# Designing a minibinder for uroporphyrin-III C-methyltransferase

The target is a bacterial uroporphyrin-III C-methyltransferase.

Target sequence: MDIQIKRIYEDVTKIDGFRVLVDRIWPRGVSKEDAKLDEWMKEIAPSTELRKWFDHKEERFDSFVKKYNEELKNHSDLVEKLLETAKDKRLTLLYGAKDEKNNQAVVLKTYLENN

Starting binder: QNFPEPKNAQETVDLMKAAHDAYMNKLKNGEKVSKRLLDYYDRLAEKLEDEYPDHVDEAADLIEQ

Predicted structure:
């Protein structure tokens, strides 16, 4: 399964395959034309409550992983859609956060790889 | 120029949409987008999440249209 994670502000490349934004709020300063998204899947992003609780705090990331995994169990239709896409082409999970290690796209990639 | 402070949830949603549209219009026209406008969008988003979390999906849906 070929899944990569990119910040939405990185250059679009031909090898990105299917490009999916997994933020609930549109990232500032990005035009829809330049983003070249195949999908803005905002419903799969962490709930507003979870994102607010996490608040980019590194010390909360381990708990965030557990809480977001529980939320993803309620989005089996969206997870299945991503898994089907990843069978035939690269799936690129896009996010806006500055922290490249402690973000929801990292958690979602692992979740998809384990299902 | 005019970056009003919203008084309630609906105003916050509407101003986020307006700020997003203003940014997109400037990009469409090849115009420079001010840091002040981008920061305003971020502050509205933060306010929405902190004070009116039940309206976050509404704002996202409006921007998506």
């Amino acid at each position: 399964m070929d899944i990569q994670i990119k910040r939405i502000y990185e250059d679009v490349t031909k090898i990105d395959g299917f490009r999916v934004l997994v933020d609930r709020i549109w990232p500032r300063g990005v035009s829809k034309e330049d983003a070249k998204l195949d999908e803005w899947m905002k419903e799969i992003a962490p709930s507003t409550e979870l994102r607010k609780w996490f608040d980019h705090k590194e010390e909360r990331f381990d708990s965030f992983v557990k809480k977001y995994n529980e939320e993803l169990k309620n989005h089996s239709d969206l997870v299945e859609k991503l898994l089907e896409t990843a069978k035939d082409k690269r799936l690129t999970l896009l996010y806006g956060a500055k922290d490249e290690k402690n973000n929801q796209a990292v958690v979602l990639k692992t979740y998809l790889e384990n299902n | 120029q005019n970056f009003p402070e919203p008084k309630n949830a609906q105003e916050t949603v509407d101003l986020m949409k307006a700020a997003h549209d203003a940014y997109m219009n400037k990009l469409k026209n090849g115009e420079k987008v001010s840091k002040r406008l981008l920061d305003y969008y971020d502050r509205l988003a933060e306010k929405l999440e902190d004070e009116y979390p039940d309206h976050v999906d509404e704002a996202a849906d409006l921007i998506e249209q």

Every structure and binding outcome here is predicted by computation, not measured.

## Along the binder's three helices

Problem: In trial 1, do the binder mutations Met24 to Gln and Asp61 to Tyr diminish predicted binding?

Solution: No, it is greatly enhanced, and this becomes the running best. In helix 1, Met24 only rested against target Ser31, whereas Gln's amide also hydrogen-bonds to the backbone of target Val30 and Lys32. In helix 3, Tyr61 gives up a salt bridge to target Lys42. Neither mutation can be credited alone.

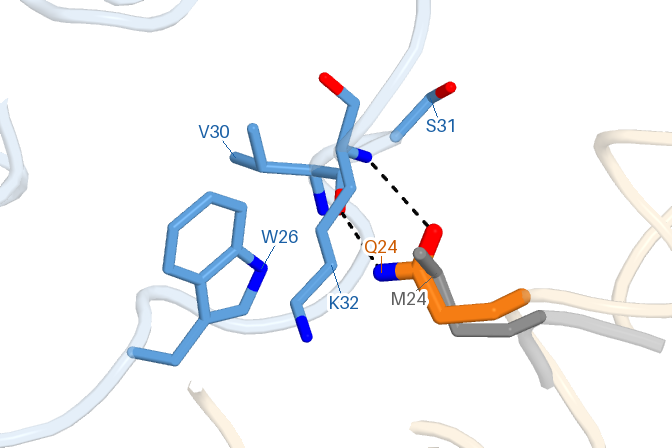
Met24 to Gln near target Val30, Ser31 and Lys32, with the old side chain gray, the new orange and the target blue. The close-ups each come from a single predicted structure, whose polar contacts are dashed; the text follows the consensus of the predictions, so the two can differ.

Problem: Could you help me check trial 2: is the binder with Lys35 to Trp and Glu49 to His predicted to beat the running best?

Solution: No, it is far poorer, with no reliable placement on the target. Both positions lie in helix 2. Lys35 only grazed target Arg28, but Glu49 formed a salt bridge with target Arg51, which His cannot reproduce.

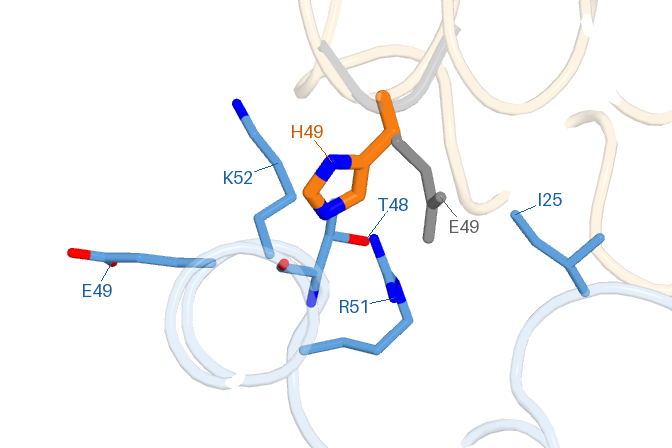
Glu49 to His, overlaid on the earlier pose, near target Arg51 and Lys52.

Problem: In deciding what to keep, should we expect trial 3, binder His20 to Asp and Val56 to His, to bind worse?

Solution: Yes, far worse, and its modelled position is uncertain. His20 in helix 1 lay against target Trp26, and Val56 in helix 3 against target Arg24 and Ile25. Added polarity may suit neither spot.

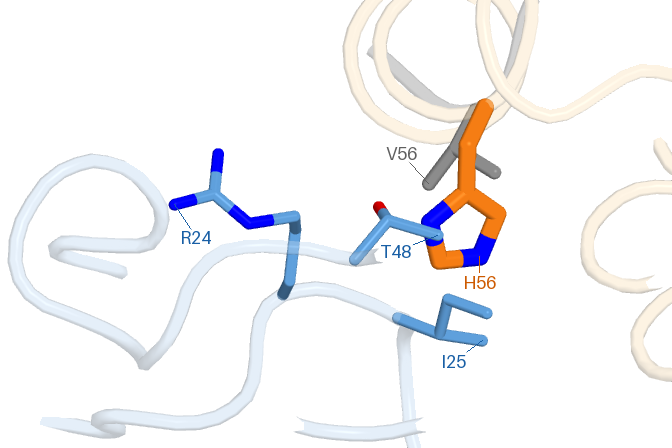
Val56 to His, overlaid on the earlier pose, near target Arg24 and Ile25.

## Around target Arg28

Problem: Is predicted binding diminished in trial 4, with binder Met16 to Glu and Leu38 to Met?

Solution: Yes, greatly, and no dependable pose emerges. Met16 in helix 1 brushed target Ile25, while Leu38 in helix 2 leaned on target Arg28. A charge near Ile25 or a more flexible support for Arg28 could be responsible.

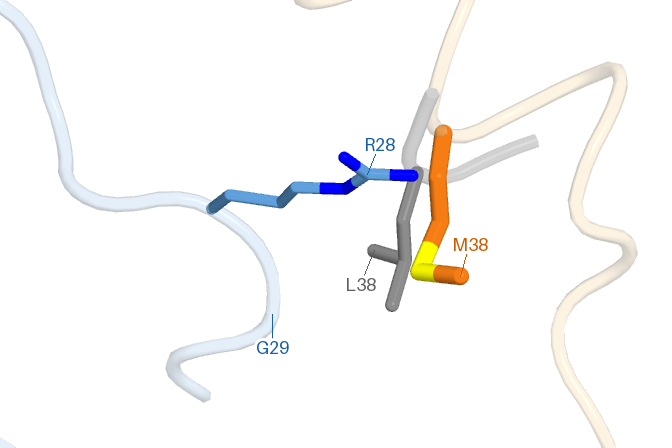
Leu38 to Met near target Arg28 and Gly29.

Problem: Is trial 5, with binder Leu38 to Ser and Asp39 to Thr, a better predicted binder than the running best?

Solution: No, it is much poorer. Ser38 still touches target Arg28 but offers little nonpolar surface, and neutral Thr39 loses Asp's salt bridge to that arginine. Together they probably leave it less well held.

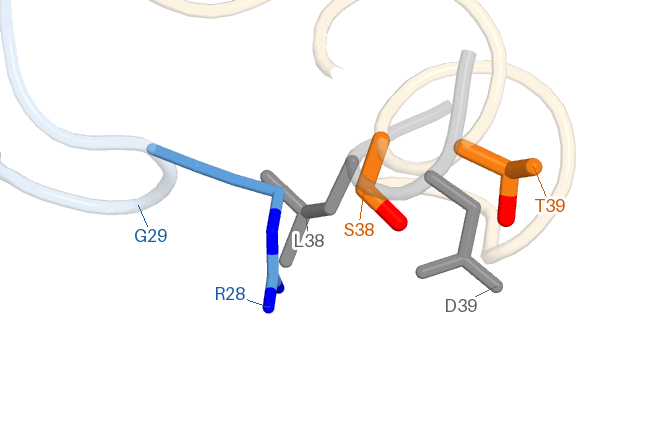
Leu38 to Ser and Asp39 to Thr near target Arg28.

Problem: Should trial 6, binder Gln24 to Leu and Asp42 to Gln, be expected to bind worse?

Solution: No, about the same, and the running best stays. Leu24 touches target Ser31 but cannot make Gln's hydrogen bonds. Gln42 in helix 2 still lies against target Arg28, though the salt bridges from binder positions 39 and 42 vanish. These polar contacts appear dispensable here.

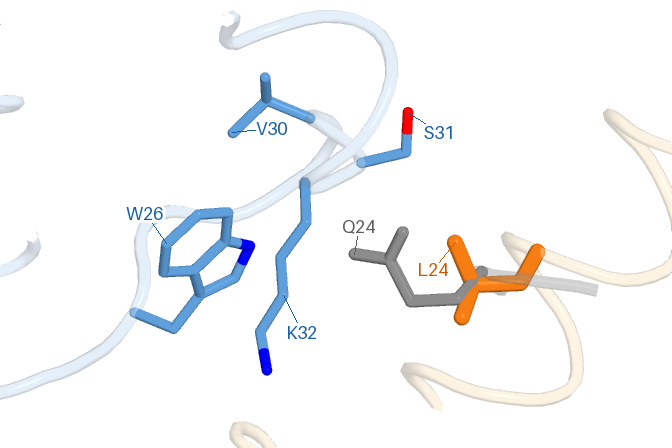
Gln24 to Leu near target Val30, Ser31 and Lys32.

Problem: Does trial 7, binder Leu38 to Ile and Asp42 to Pro, diminish predicted binding?

Solution: Yes, sharply. Position 38 trades its packing on target Arg28 for a backbone hydrogen bond, Pro42 hardly reaches that arginine, and the salt bridges to it disappear. Proline may also distort helix 2.

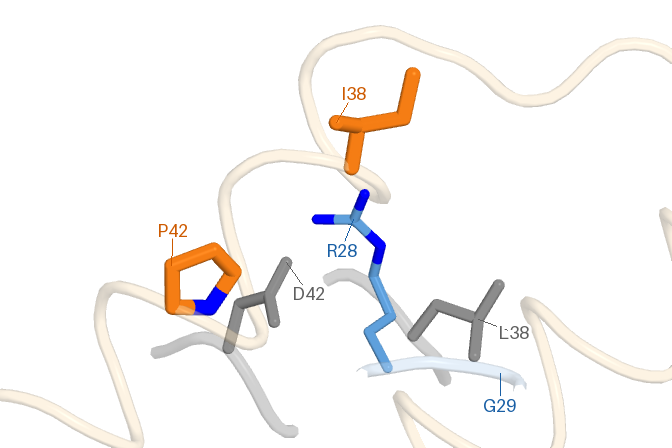
Asp42 to Pro and Leu38 to Ile near target Arg28.

## The binder's acidic contacts

Problem: May I check whether trial 8, binder Gln24 to Glu and Glu64 to Asn, is predicted to beat the running best?

Solution: No, it is far poorer. Glu24 still bonds to the backbone of target Lys32, but not Val30. At the end of helix 3, Asn64 stays against target Trp40 yet loses the salt bridge to target Lys42. Since trial 6 tolerated losing Gln24's bonds, that bridge or the new charge at 24 is the likelier cause.

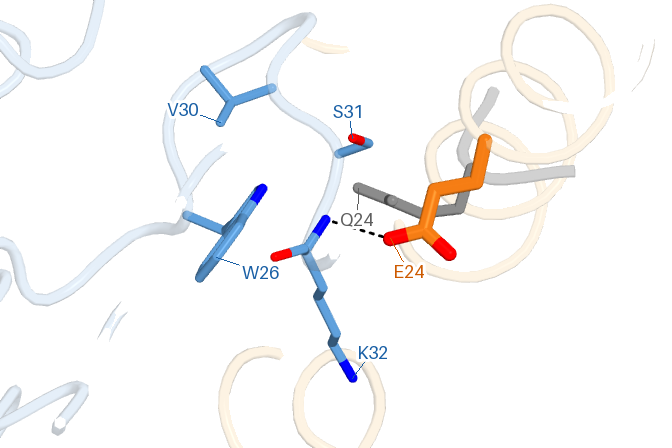
Gln24 to Glu near target Val30 and Lys32.

Problem: Should we expect weaker binding from trial 9, binder Met16 to Ile and Glu64 to Leu?

Solution: Yes, much weaker. Ile16 loses Met's faint touch on target Ile25. Leu64 keeps contact with target Trp40, but the Lys42 salt bridge and a backbone bond to target Lys32 go. This again suggests that position 64 needs its charge.

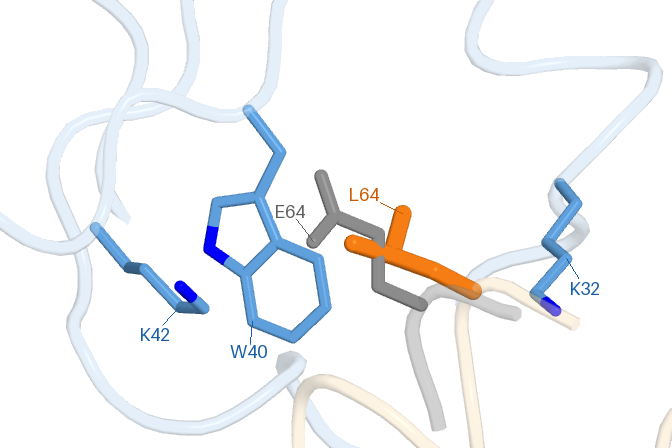
Glu64 to Leu near target Lys32, Trp40 and Lys42.

Problem: Is predicted binding diminished in trial 10, with binder Glu49 to Tyr and Asp57 to Gln?

Solution: Yes, it is diminished. Tyr49 covers target Ile25, Thr48 and Arg51 without Glu's salt bridge or its contacts with target Lys52. In helix 3, Gln57 reduces a salt bridge with target Arg24 to a hydrogen bond. Binder Glu46 now pairs with Arg51, apparently without making up the loss.

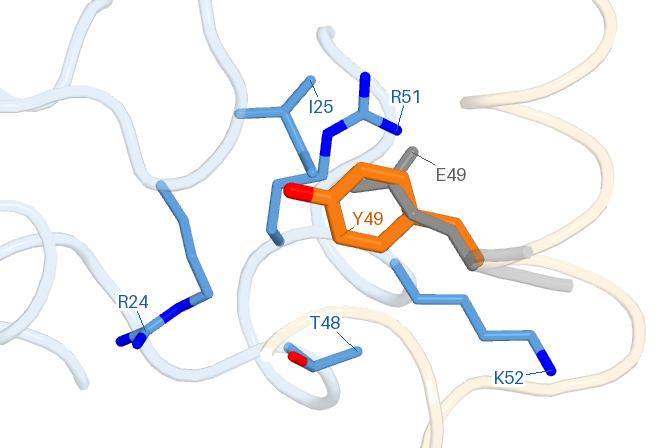
Glu49 to Tyr near target Ile25, Thr48, Arg51 and Lys52.

Problem: Does trial 11, binder Leu38 to Ile and Asp42 to Asn, give a better predicted binder?

Solution: No, a far poorer one. Both new residues touch target Arg28, but the salt bridges from binder positions 39 and 42 are lost. Trial 6 tolerated that loss with Leu38 present, so leucine's shape may matter.

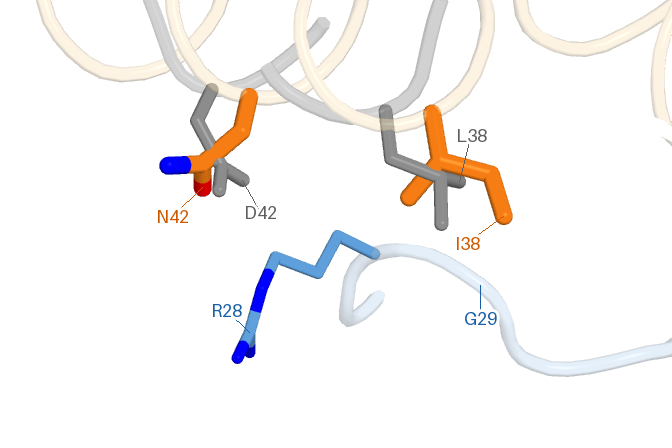
Leu38 to Ile and Asp42 to Asn near target Arg28.

## The target loop and the interface rim

Problem: As we choose what to keep, should trial 12, binder His20 to Phe and Leu27 to Met, be expected to bind worse?

Solution: No, it should bind better, and it becomes the running best. In helix 1, Phe20 retains His's contact with target Trp26 and adds Lys32, while Met27 extends Leu's contact with target Ser31 to Gly29. Broader nonpolar coverage of this loop plausibly helps.

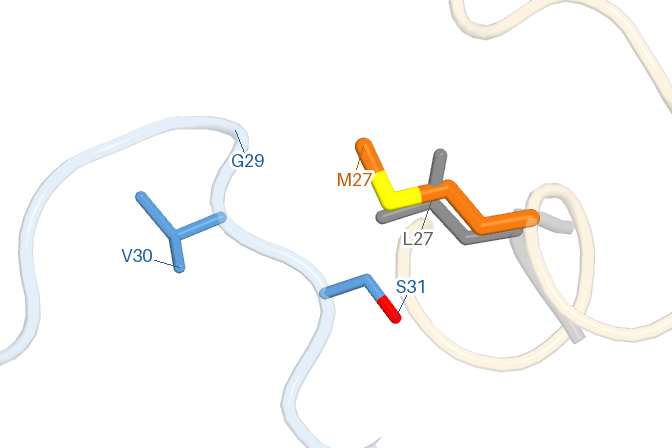
Leu27 to Met near target Gly29, Val30 and Ser31.

Problem: Does trial 13, binder Lys35 to Gln and Asp50 to Ser, diminish predicted binding?

Solution: No, it is about level, and neither mutation is kept. Position 35 skims target Arg28 either way. Ser50 in helix 2 forfeits a salt bridge to target Lys52, which seems to contribute little.

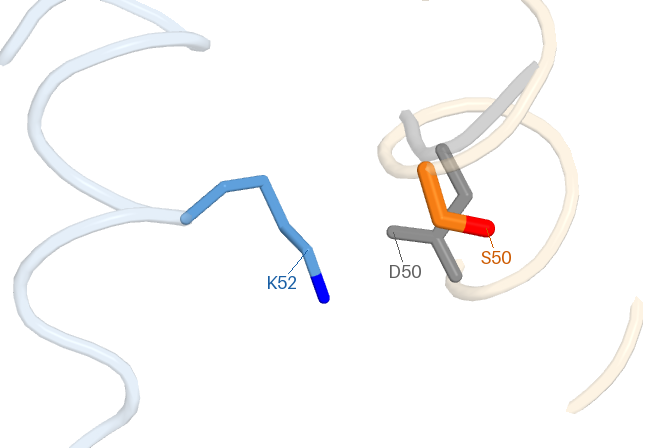
Asp50 to Ser near target Lys52.

Problem: Is trial 14, binder Tyr23 to Phe and Gln24 to Met, predicted to outdo the running best?

Solution: No, they are on par, so nothing is carried forward. Lacking a hydroxyl, Phe23 in helix 1 loses hydrogen bonds to the target's Pro27 and Gly29 backbone, but rests on Arg28 and Gly29. Met24 likewise touches target Ser31 and Lys32 without bonding. Packing may compensate.

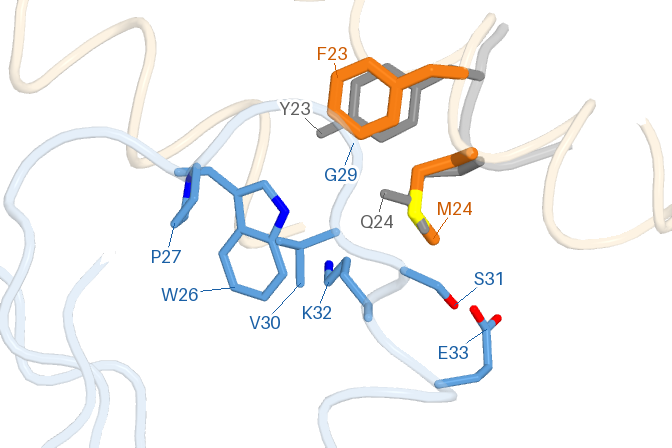
Tyr23 to Phe and Gln24 to Met along the target loop from Trp26 to Glu33.

Problem: Should we expect trial 15, binder Tyr23 to Glu and Lys28 to His, to bind worse?

Solution: No, it should bind better, and it becomes the running best. Of Tyr's contacts, Glu23 retains only the hydrogen bond to target Gly29's backbone. In helix 1, His28 touches and hydrogen-bonds to target Glu33, which Lys scarcely reached. That new contact may help, though it is not tested alone.

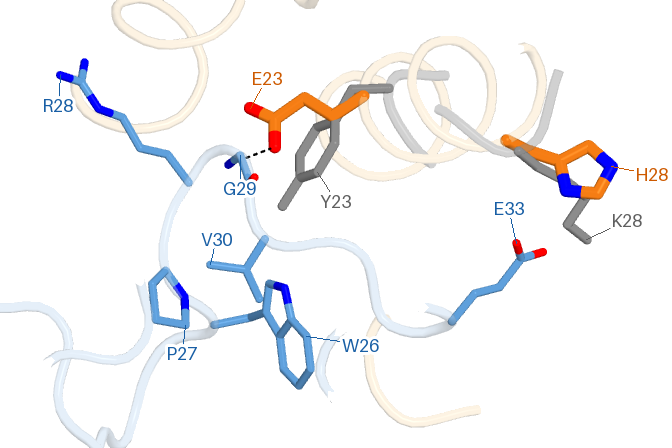
Tyr23 to Glu and Lys28 to His near target Gly29 and Glu33.

Problem: Is predicted binding diminished in trial 16, with binder Glu23 to Arg and Pro53 to Leu?

Solution: Yes, greatly. Arg23 bonds to the backbone of target Pro27 and Val30 instead of Gly29. In helix 3, Leu53 settles against target Thr48 and Glu49, where Pro only brushed Thr48. Binder Gln24 and His28 lose some contacts. A positive charge near target Arg28, or the missing proline, may outweigh the gains.

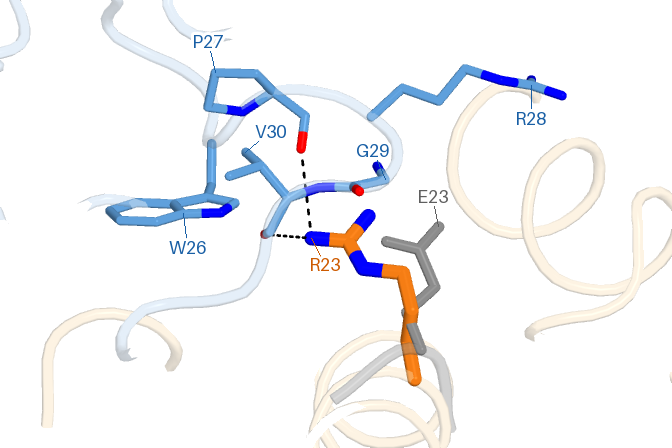
Glu23 to Arg near target Pro27, Arg28, Gly29 and Val30.

Problem: Could you check whether trial 17, binder Val13 to Ile and Tyr61 to Glu, is a better predicted binder?

Solution: No, they are on par, and the running best stands. Position 13 in helix 1 has no lasting target contact either way. Glu61 gains a salt bridge to target Lys42 but puts a like charge near target Glu43, to which Tyr hydrogen-bonded. These effects may cancel.

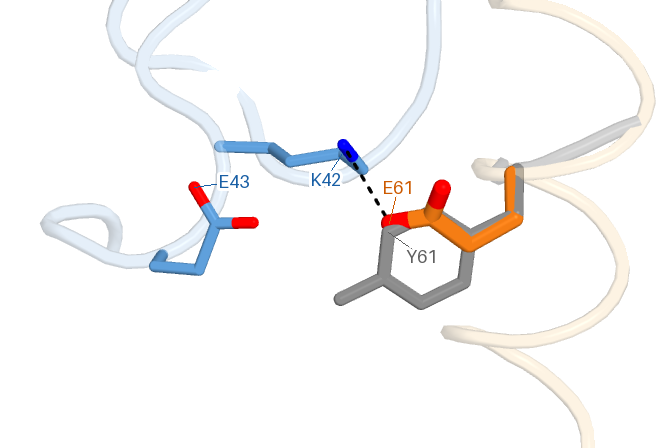
Tyr61 to Glu near target Lys42 and Glu43.

## What the target wants

The overall best comes from trial 15 and is predicted to bind far better than the start. It carries His20 to Phe, Tyr23 to Glu, Met24 to Gln, Leu27 to Met, Lys28 to His and Asp61 to Tyr.

Its sequence: QNFPEPKNAQETVDLMKAAFDAEQNKMHNGEKVSKRLLDYYDRLAEKLEDEYPDHVDEAAYLIEQ

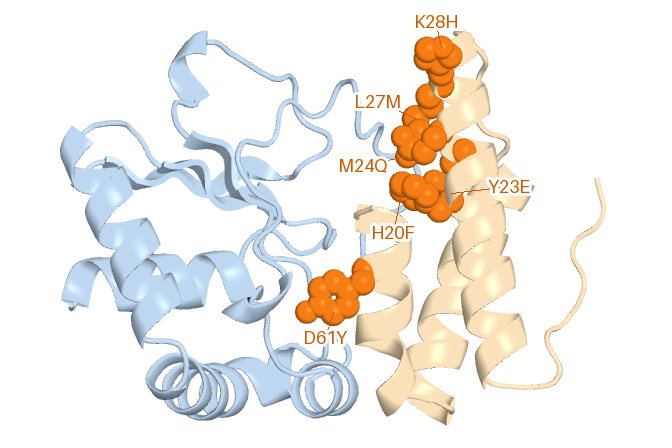
The whole final complex, target pale blue and binder pale orange, with side chains that differ from the start as orange spheres.

Because mutations came in pairs, single-position preferences are inferences. In helix 1, the predictions favor nonpolar Phe20 and Met27 covering the target loop from Trp26 to Lys32, with Glu23 bonding to its backbone and His28 reaching target Glu33. Position 24 accepts Gln, Leu or Met.

In helices 2 and 3, they favor Leu38 against target Arg28, compact nonpolar Val56 against target Ile25, and acidic Glu49, Asp57 and Glu64 facing target Arg51, Arg24 and Lys42. Binder positions 13, 50 and 61 look more forgiving.

The predictions argue against replacing binder Leu38, neutralizing Glu49 or Glu64, putting proline at 42 or Arg at 23, and placing acids at 16, 20 or 24.